Reading the interface of a nanobody and a DUF1425 protein

The starting design is a 113-residue nanobody set against a DUF1425 domain-containing protein from unclassified candidate division Zixibacteria. All structures and binding outcomes here come from computer prediction rather than measurement.

Target: MIFITFILNSACMFTATQVKRTPIELTHPVVYKELSLKPQVGVLKTEDDIVNGLLQAKVILKNMVNWTVNCEVKVKFRDKDGFDLEDPWGWFPLTLESSELKTFTRIAPSPEAVNYTVIIQKASIDR

Starting design: EVQLVESGGGVVQPGGSLRLSCVASRIPISFQQMAWYRQTPGNQRDWLATISILGSTSYADSVKGRFTVSRDNAKNTVYLQMNSLRPEDTALYYCRDFPFDYWGQGTLVTVSS

Computed backbone of the complex, before any changes:
């Protein structure tokens, strides 16, 4: 009984910690207010950095269609427990020409931010 | 188009229990922070409970220990389990999403003997 307890404690320490830190925990949700935007505006990539102790989100958006798309973009930062943090930023208006890529950058409002959601809605003129 | 619909309200005696549901349509809530509020006549809506996208919860002091918020993302539903109900819990109960700030129509809870 005691021997089995020692073996279990020794065997689990090294392998379990590596599995907890997969790239998936760096994945950021993308949410569309109007579902019709989903086939038109894609988020190709997000790049995270730490700037002066704050999480920076760099979001690379693409127009997935062959006509101009107008939208608005926001980044909603979250703490380690998944709660939304107070967002001092407004919606950022974005115009994407056919097949265009654009980069949108935001810095978290406080050091508690560890993740974020990219939020996309129709431009005010299209609402 | 997007709707939040509360249900499960009714009349109960003091000390009783109710479970409220908030069903979302045309928006998946798996990436939404969700919250419950209540409103009595002549007053603004009071925050009661929040549930994060990771399932962490936060409660107003007035309901802590008596109310429990939970989510079932597969059913696109948020719940408020209300136990040890008191007459002051009589109110119209609303759910709300973040980040889009949709609100439900409310479900009425009456606690009286």
């Amino acid at each position: 009984m005691i021997f089995i307890t020692f073996i279990l404690n020794s065997a689990c320490m090294f392998t379990a910690t590596q599995v907890k830190r997969t790239p998936i925990e760096l994945t950021h949700p993308v949410v569309y207010k109007e579902l019709s935007l989903k086939p038109q505006v894609g988020v190709l990539k997000t790049e995270d950095d730490i700037v002066n102790g704050l999480l920076q989100a760099k979001v690379i958006l693409k127009n997935m269609v062959n006509w101009t798309v107008n939208c608005e973009v926001k980044v909603k930062f979250r703490d380690k427990d998944g709660f939304d943090l107070e967002d001092p930023w407004g919606w950022f208006p974005l115009t994407l020409e056919s097949s265009e890529l654009k980069t949108f950058t935001r810095i978290a409002p406080s050091p508690e931010a560890v993740n974020y959601t990219v939020i996309i809605q129709k431009a005010s003129i299209d609402r | 188009e997007v709707q939040l619909v509360e249900s499960g309200g009714g009349v109960v005696q003091p000390g009783g229990s109710l479970r409220l549901s908030c069903v979302a349509s045309r928006i998946p809530i798996s990436f939404q922070q969700m919250a419950w509020y209540r409103q009595t006549p002549g007053n603004q809506r009071d925050w009661l409970a929040t549930i994060s996208i990771l399932g962490s919860t936060s409660y107003a002091d007035s309901v802590k220990g008596r109310f429990t918020v939970s989510r079932d993302n597969a059913k696109n539903t948020v719940y408020l389990q209300m136990n040890s109900l008191r007459p002051e819990d009589t109110a119209l109960y609303y759910c709300r999403d973040f980040p889009f700030d949709y609100w439900g129509q409310g479900t009425l809870v009456t606690v009286s003997s």

Numbering is sequential along each chain, and residues belong to the binder unless called the target's. CDR2 lies along the target's D81–F83 loop: S52 and S56 hydrogen-bond to its D81 backbone, T50 and S58 meet its F83, and I53 reaches its nearby R78. In CDR1, F31 touches target P29 and Q33 hydrogen-bonds to the target's D84 backbone. In CDR3, P99 contacts target I119, while F100 covers target V31, Y32, K33 and I119. Each design is made from the running best and compared with it, and mutations carry forward only when their design takes its place.

1. Problem: Give a verdict on F98M and P99R in CDR3: tighter, looser or the same predicted binding? Solution: Much looser. The model cannot place this binder reliably. F98 only grazes target D84, whereas P99 rests on target I119, so trading a rigid proline for a long, charged arginine may be the costlier change.

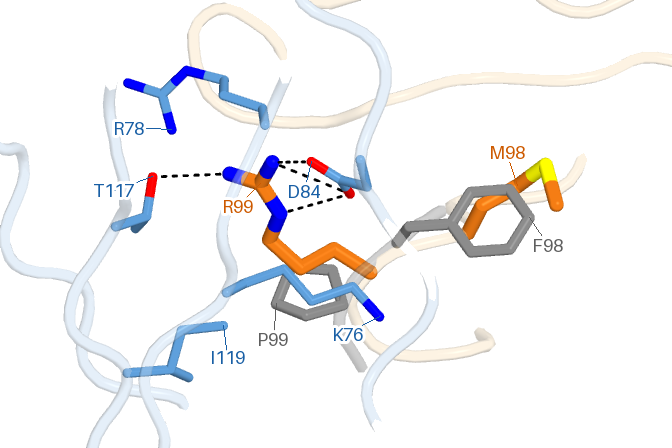
P99R and F98M near target K76, D84 and I119, with old side chains gray, new ones orange and target residues blue. These views use one predicted model apiece and draw its polar contacts as dashes; a bond that most other predictions lack is treated as absent in the text.

2. Problem: Would T50D and S52L in CDR2, with F100Y, be worth keeping? Solution: No, predicted binding falls sharply, and the pose becomes uncertain. Aspartate would put a charge against target F83, and leucine lacks the hydroxyl that S52 offers the target's D81 backbone. Either could contribute.

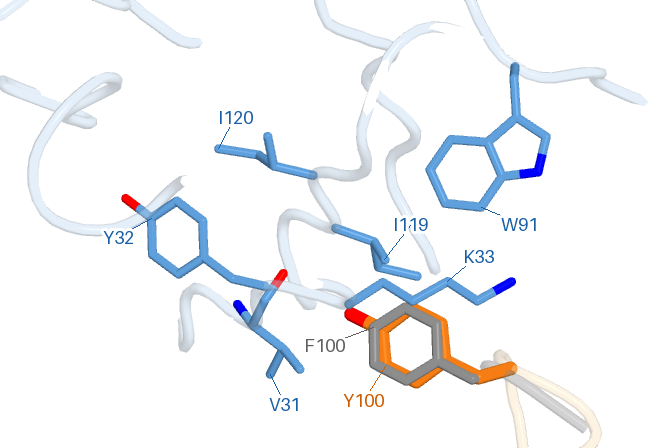
F100Y laid onto the earlier design's pose, beside target V31, Y32, K33 and I119.

3. Problem: Suppose only gains in binding count. Do I53L, S56D and F98Y qualify? Solution: They don't; predicted binding goes down. L53 keeps target R78 and adds target G82, and Y98 still just brushes target D84. D56 loses serine's hydrogen bond and brings a negative charge close to target D81, making repulsion a likely cause.

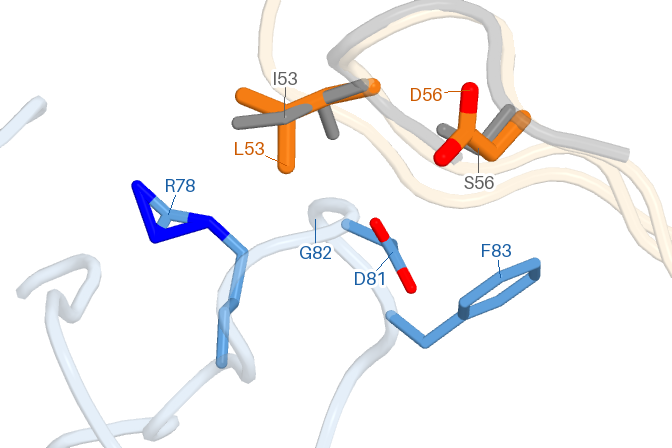
S56D and I53L beside target R78, D81, G82 and F83.

4. Problem: What is the expected outcome of S56T and F98H? Solution: Probably little change, so neither is kept. Threonine retains a hydroxyl and the hydrogen bond to the target's D81 backbone. H98 newly touches target K76 and hydrogen-bonds to target D84, without an evident net benefit.

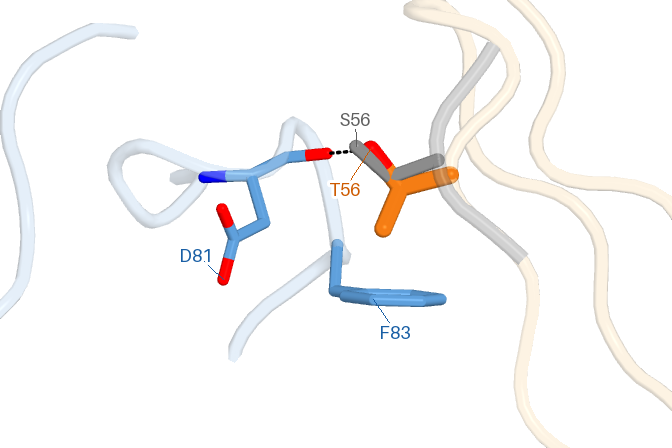
S56T beside target D81 and F83.

5. Problem: Is the binder improved by T50A and T57S in CDR2, with F100W? Solution: It appears not; predicted binding stays about level. A50 nearly loses target F83, which position 57 only skims in either form. W100 covers the same four target residues as phenylalanine, suggesting room for a larger aromatic ring.

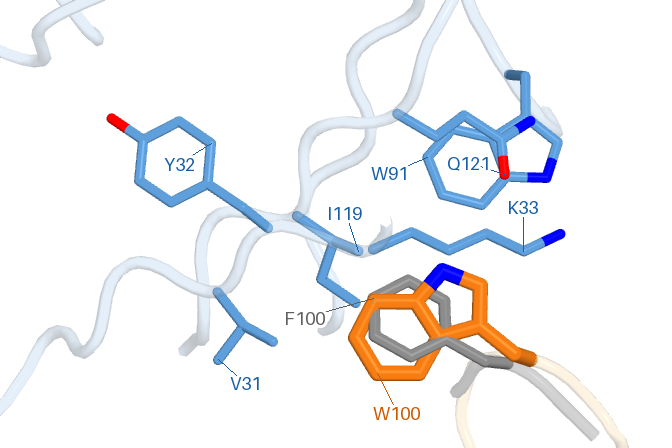
F100W among target V31, Y32, K33, W91 and I119.

6. Problem: With Q33W and S58I, is binding tightened or loosened? Solution: Greatly loosened, by prediction, with no dependable pose. Bulky tryptophan may not fit where Q33 hydrogen-bonds to the target's D84 backbone, though branched isoleucine beside target F83 could share the blame.

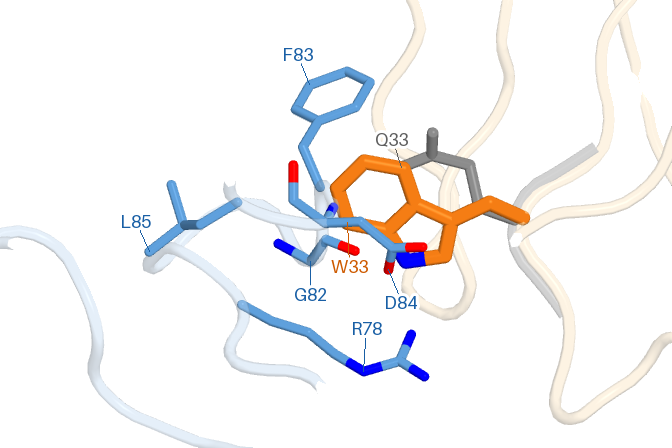
Q33W laid onto the earlier design's pose, near target G82, F83 and D84.

7. Problem: What is the verdict on T50I and F100R: tighter, looser or the same? Solution: Far looser in the model, which finds no convincing placement. Arginine would replace an aromatic ring with a positive charge near target K33 and the nonpolar target V31 and I119. Isoleucine might also crowd target F83.

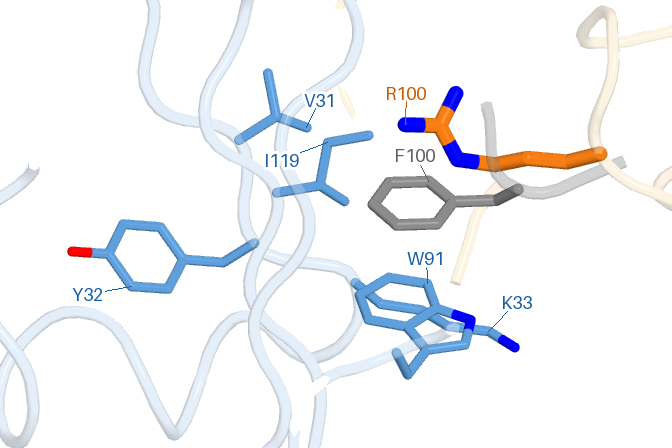
F100R laid onto the earlier design's pose, near target V31, K33 and I119.

8. Problem: If F31Y, S56R and F100M were adopted, would they be worth keeping? Solution: No, computed binding declines steeply, and the binder's position is unresolved. R56 removes a small hydrogen-bonding group by target D81, and M100 gives up the ring against the target's V31–K33 stretch. The effect of Y31, by target P29, cannot be separated from theirs.

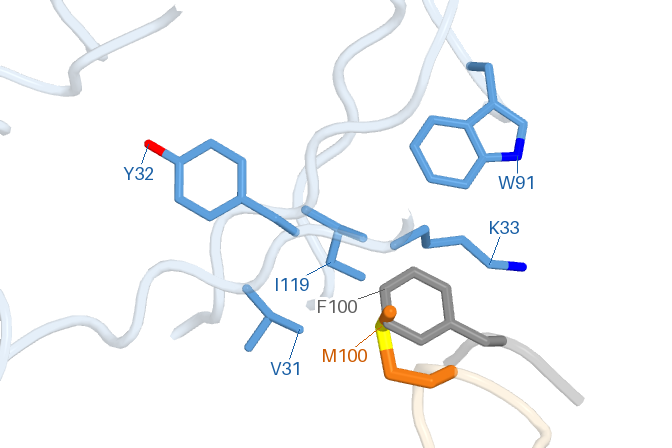
F100M with target V31, Y32, K33 and I119.

9. Problem: If only improvements are accepted, do I53V and F100L qualify? Solution: They don't; predicted binding drops. V53 keeps target R78 and forms a backbone-to-backbone hydrogen bond with target G82. L100 gains a backbone hydrogen bond to target K33 but loses target Y32 and I119, so leucine may be too small for this patch.

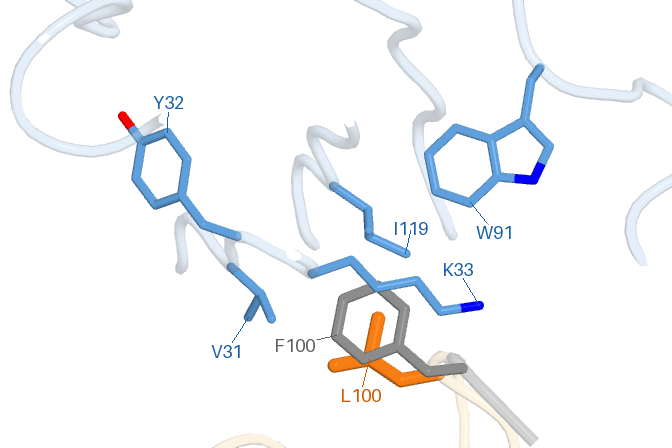
F100L among target V31, Y32, K33 and I119.

10. Problem: What should we expect from F31L, S52R and F98Y? Solution: Probably much weaker binding, with no trustworthy pose. Leucine removes the ring on target P29, and arginine is far longer than the serine nestled against the target's D81–F83 loop. Position 98 has little contact to lose.

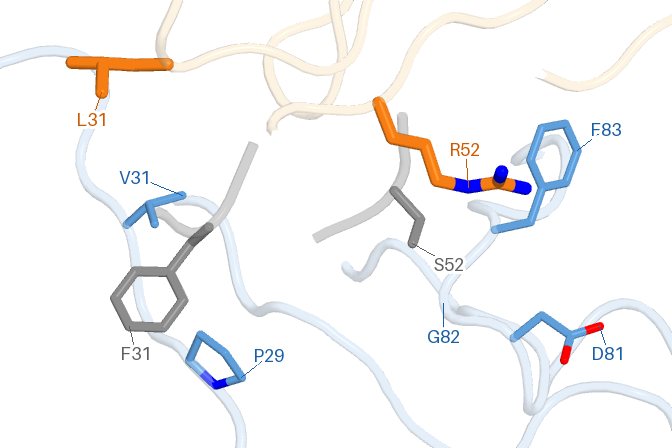
S52R and F31L with target P29, V31, D81, G82 and F83.

11. Problem: Is the binder improved by S30R in CDR1 and S58K in CDR2? Solution: It appears so, with a large predicted gain, and this becomes the running best. The contacts don't explain it: position 30 has no lasting target contact before or after, and K58 rests on target F83 as serine does. Added positive charge might complement the target's D81 and D84, but that is conjecture.

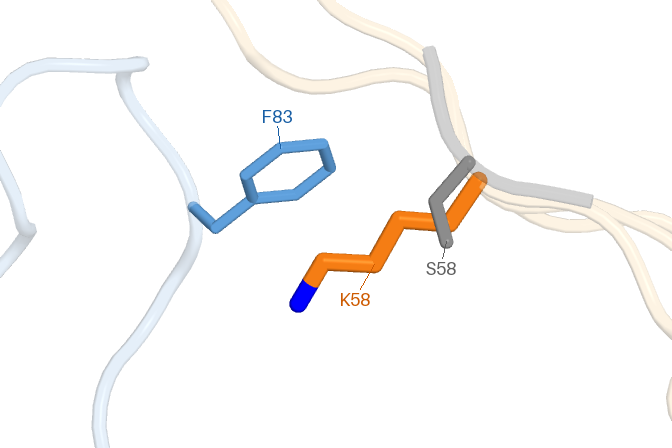
S58K beside target F83.

12. Problem: Do S52K, S56T and F98M tighten or loosen binding? Solution: They loosen it, by the look of the prediction. K52 still hydrogen-bonds to the target's D81 backbone, but T56 no longer does, and the pose shifts. M98 gains a backbone hydrogen bond to target K76 and Q33 adds hydrogen bonds, yet F31 leaves target P29 and V31, and I53 leaves target R78. Since design 4 tolerates S56T, the long lysine is a plausible cause.

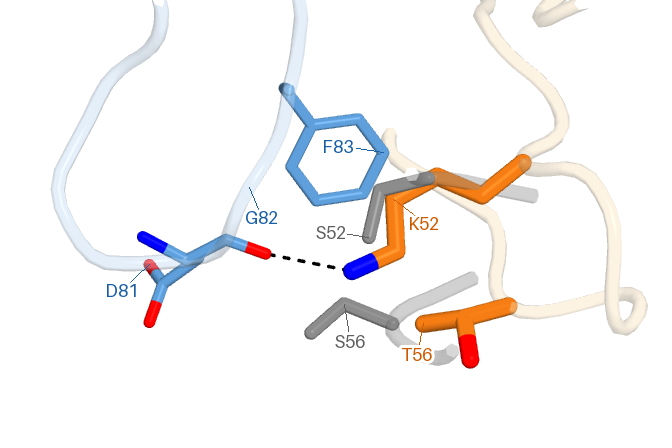
S52K and S56T along target D81, G82 and F83.

13. Problem: Give a verdict on F31Y, I53V and F98E: tighter, looser or the same? Solution: Tighter in the model, making this the running best. Y31 keeps a ring on target P29 and V31 and adds a backbone hydrogen bond to target R78. V53 pairs backbones with target G82, while E98 hardly meets target D84. Elsewhere, V2 reaches target K33, and P99 moves from target I119 to target K76. The new hydrogen bonds may help, though no mutation is tested alone.

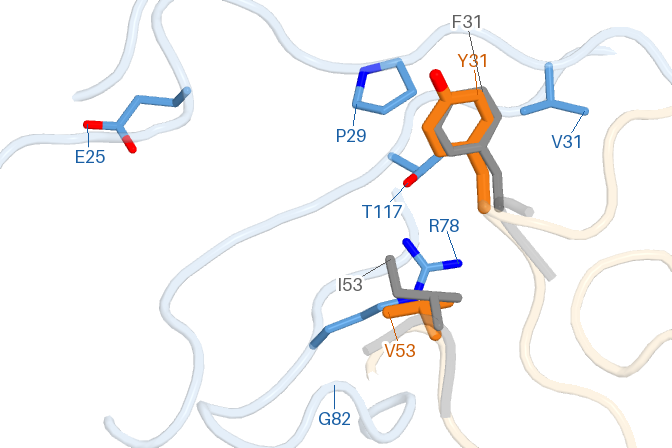
F31Y and I53V near target P29, V31, R78 and G82.

14. Problem: Would Y31Q and Q32G in CDR1, with T57N, be worth adopting? Solution: No, predicted binding declines greatly. Q31 still touches target P29 and V31, but the ring and the hydrogen bond to target R78 are gone. G32 loses a faint contact and may make the loop floppier, while N57 still skims target F83. E98 also ends up near the like-charged target D84.

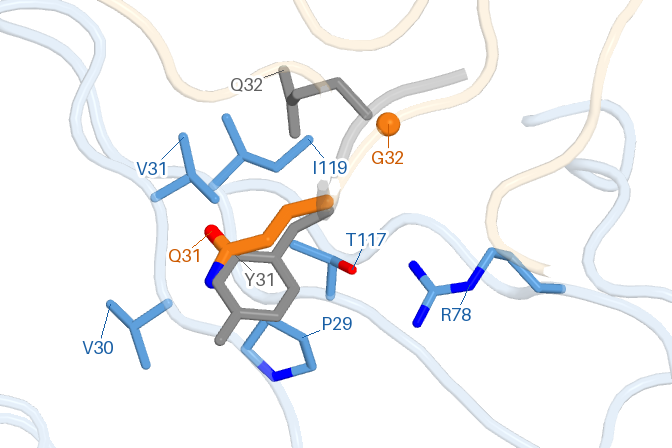
Y31Q and Q32G near target P29, V31, R78 and I119.

15. Problem: With a budget only for better binders, do the CDR1 mutations R26Y, Y31A and Q33R qualify? Solution: They don't; computed binding goes far down. Y26 nearly lets go of target L35, and A31 keeps only target P29. R33 forms a salt bridge with target D84 but loses target F83 and glutamine's hydrogen bond to the backbone. One charge pair apparently cannot repay so much lost contact.

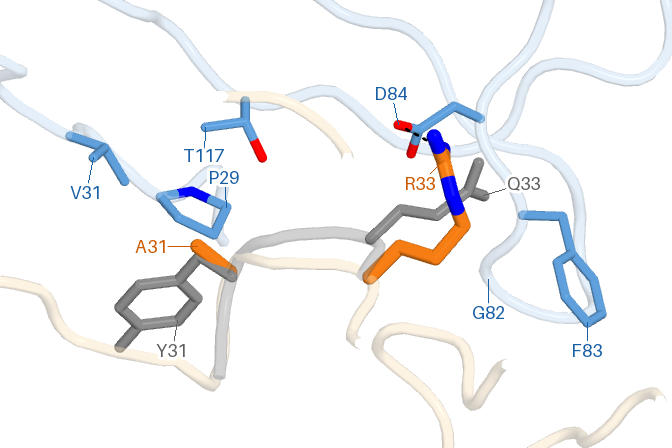
Y31A and Q33R near target P29, V31, F83 and D84.

16. Problem: What is the expected outcome of L54F in CDR2 and F100Y? Solution: Probably weaker binding. F54 adds target K80 to leucine's contacts with target D81 and G82. Y100 hydrogen-bonds to the backbone of target V31, K33 and I120 but loses target Y32, and P99 leaves target K76. Burying a hydroxyl may cost more than those bonds return, although F54 could also be responsible.

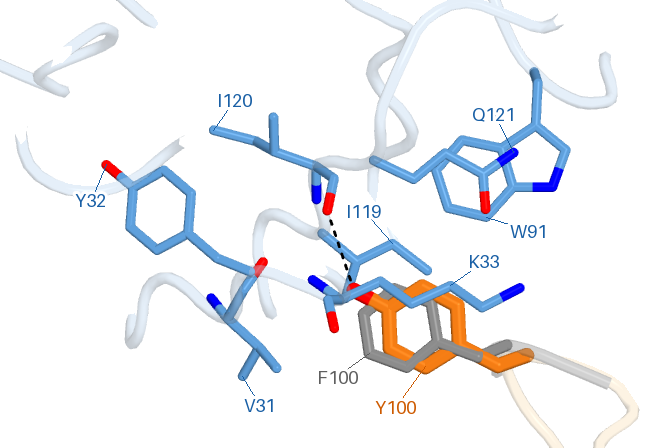
F100Y among target V31, Y32, K33, W91, I119 and I120.

The overall best is design 13, carrying S30R, F31Y, I53V, S58K and F98E. Its modelled interface is confident, and it is predicted to bind far better than the start.

Final design: EVQLVESGGGVVQPGGSLRLSCVASRIPIRYQQMAWYRQTPGNQRDWLATISVLGSTKYADSVKGRFTVSRDNAKNTVYLQMNSLRPEDTALYYCRDEPFDYWGQGTLVTVSS

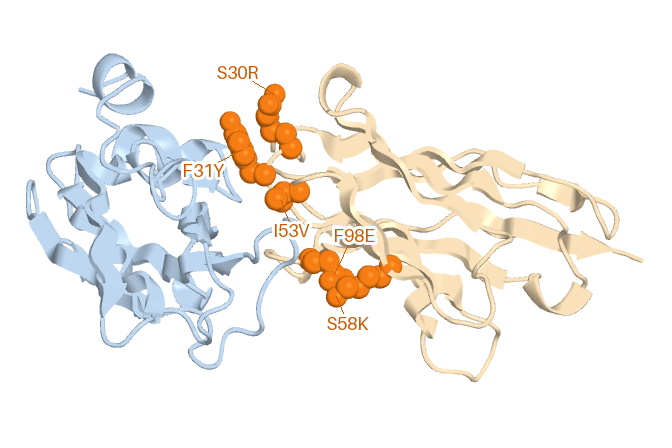
The final complex, target pale blue and binder pale orange, with side chains that differ from the start as orange spheres.

Against this target, the predictions favor two aromatic anchors: tyrosine or phenylalanine at 31 on target P29 and V31, and phenylalanine, or perhaps tryptophan, at 100 on target V31, Y32, K33, W91 and I119. Along the target's D81–D84 loop, they favor small hydroxyl side chains at 52 and 56, glutamine at 33, a small uncharged residue at 50, valine at 53 and leucine at 54. They also favor R30 and K58 as a pair, with P99 retained, while position 98 seems permissive. Because every design combines mutations, the cautions are inferences: avoid negative charge beside target D81, bulky replacements at 33 and 52, and loss of the ring at 31 or 100.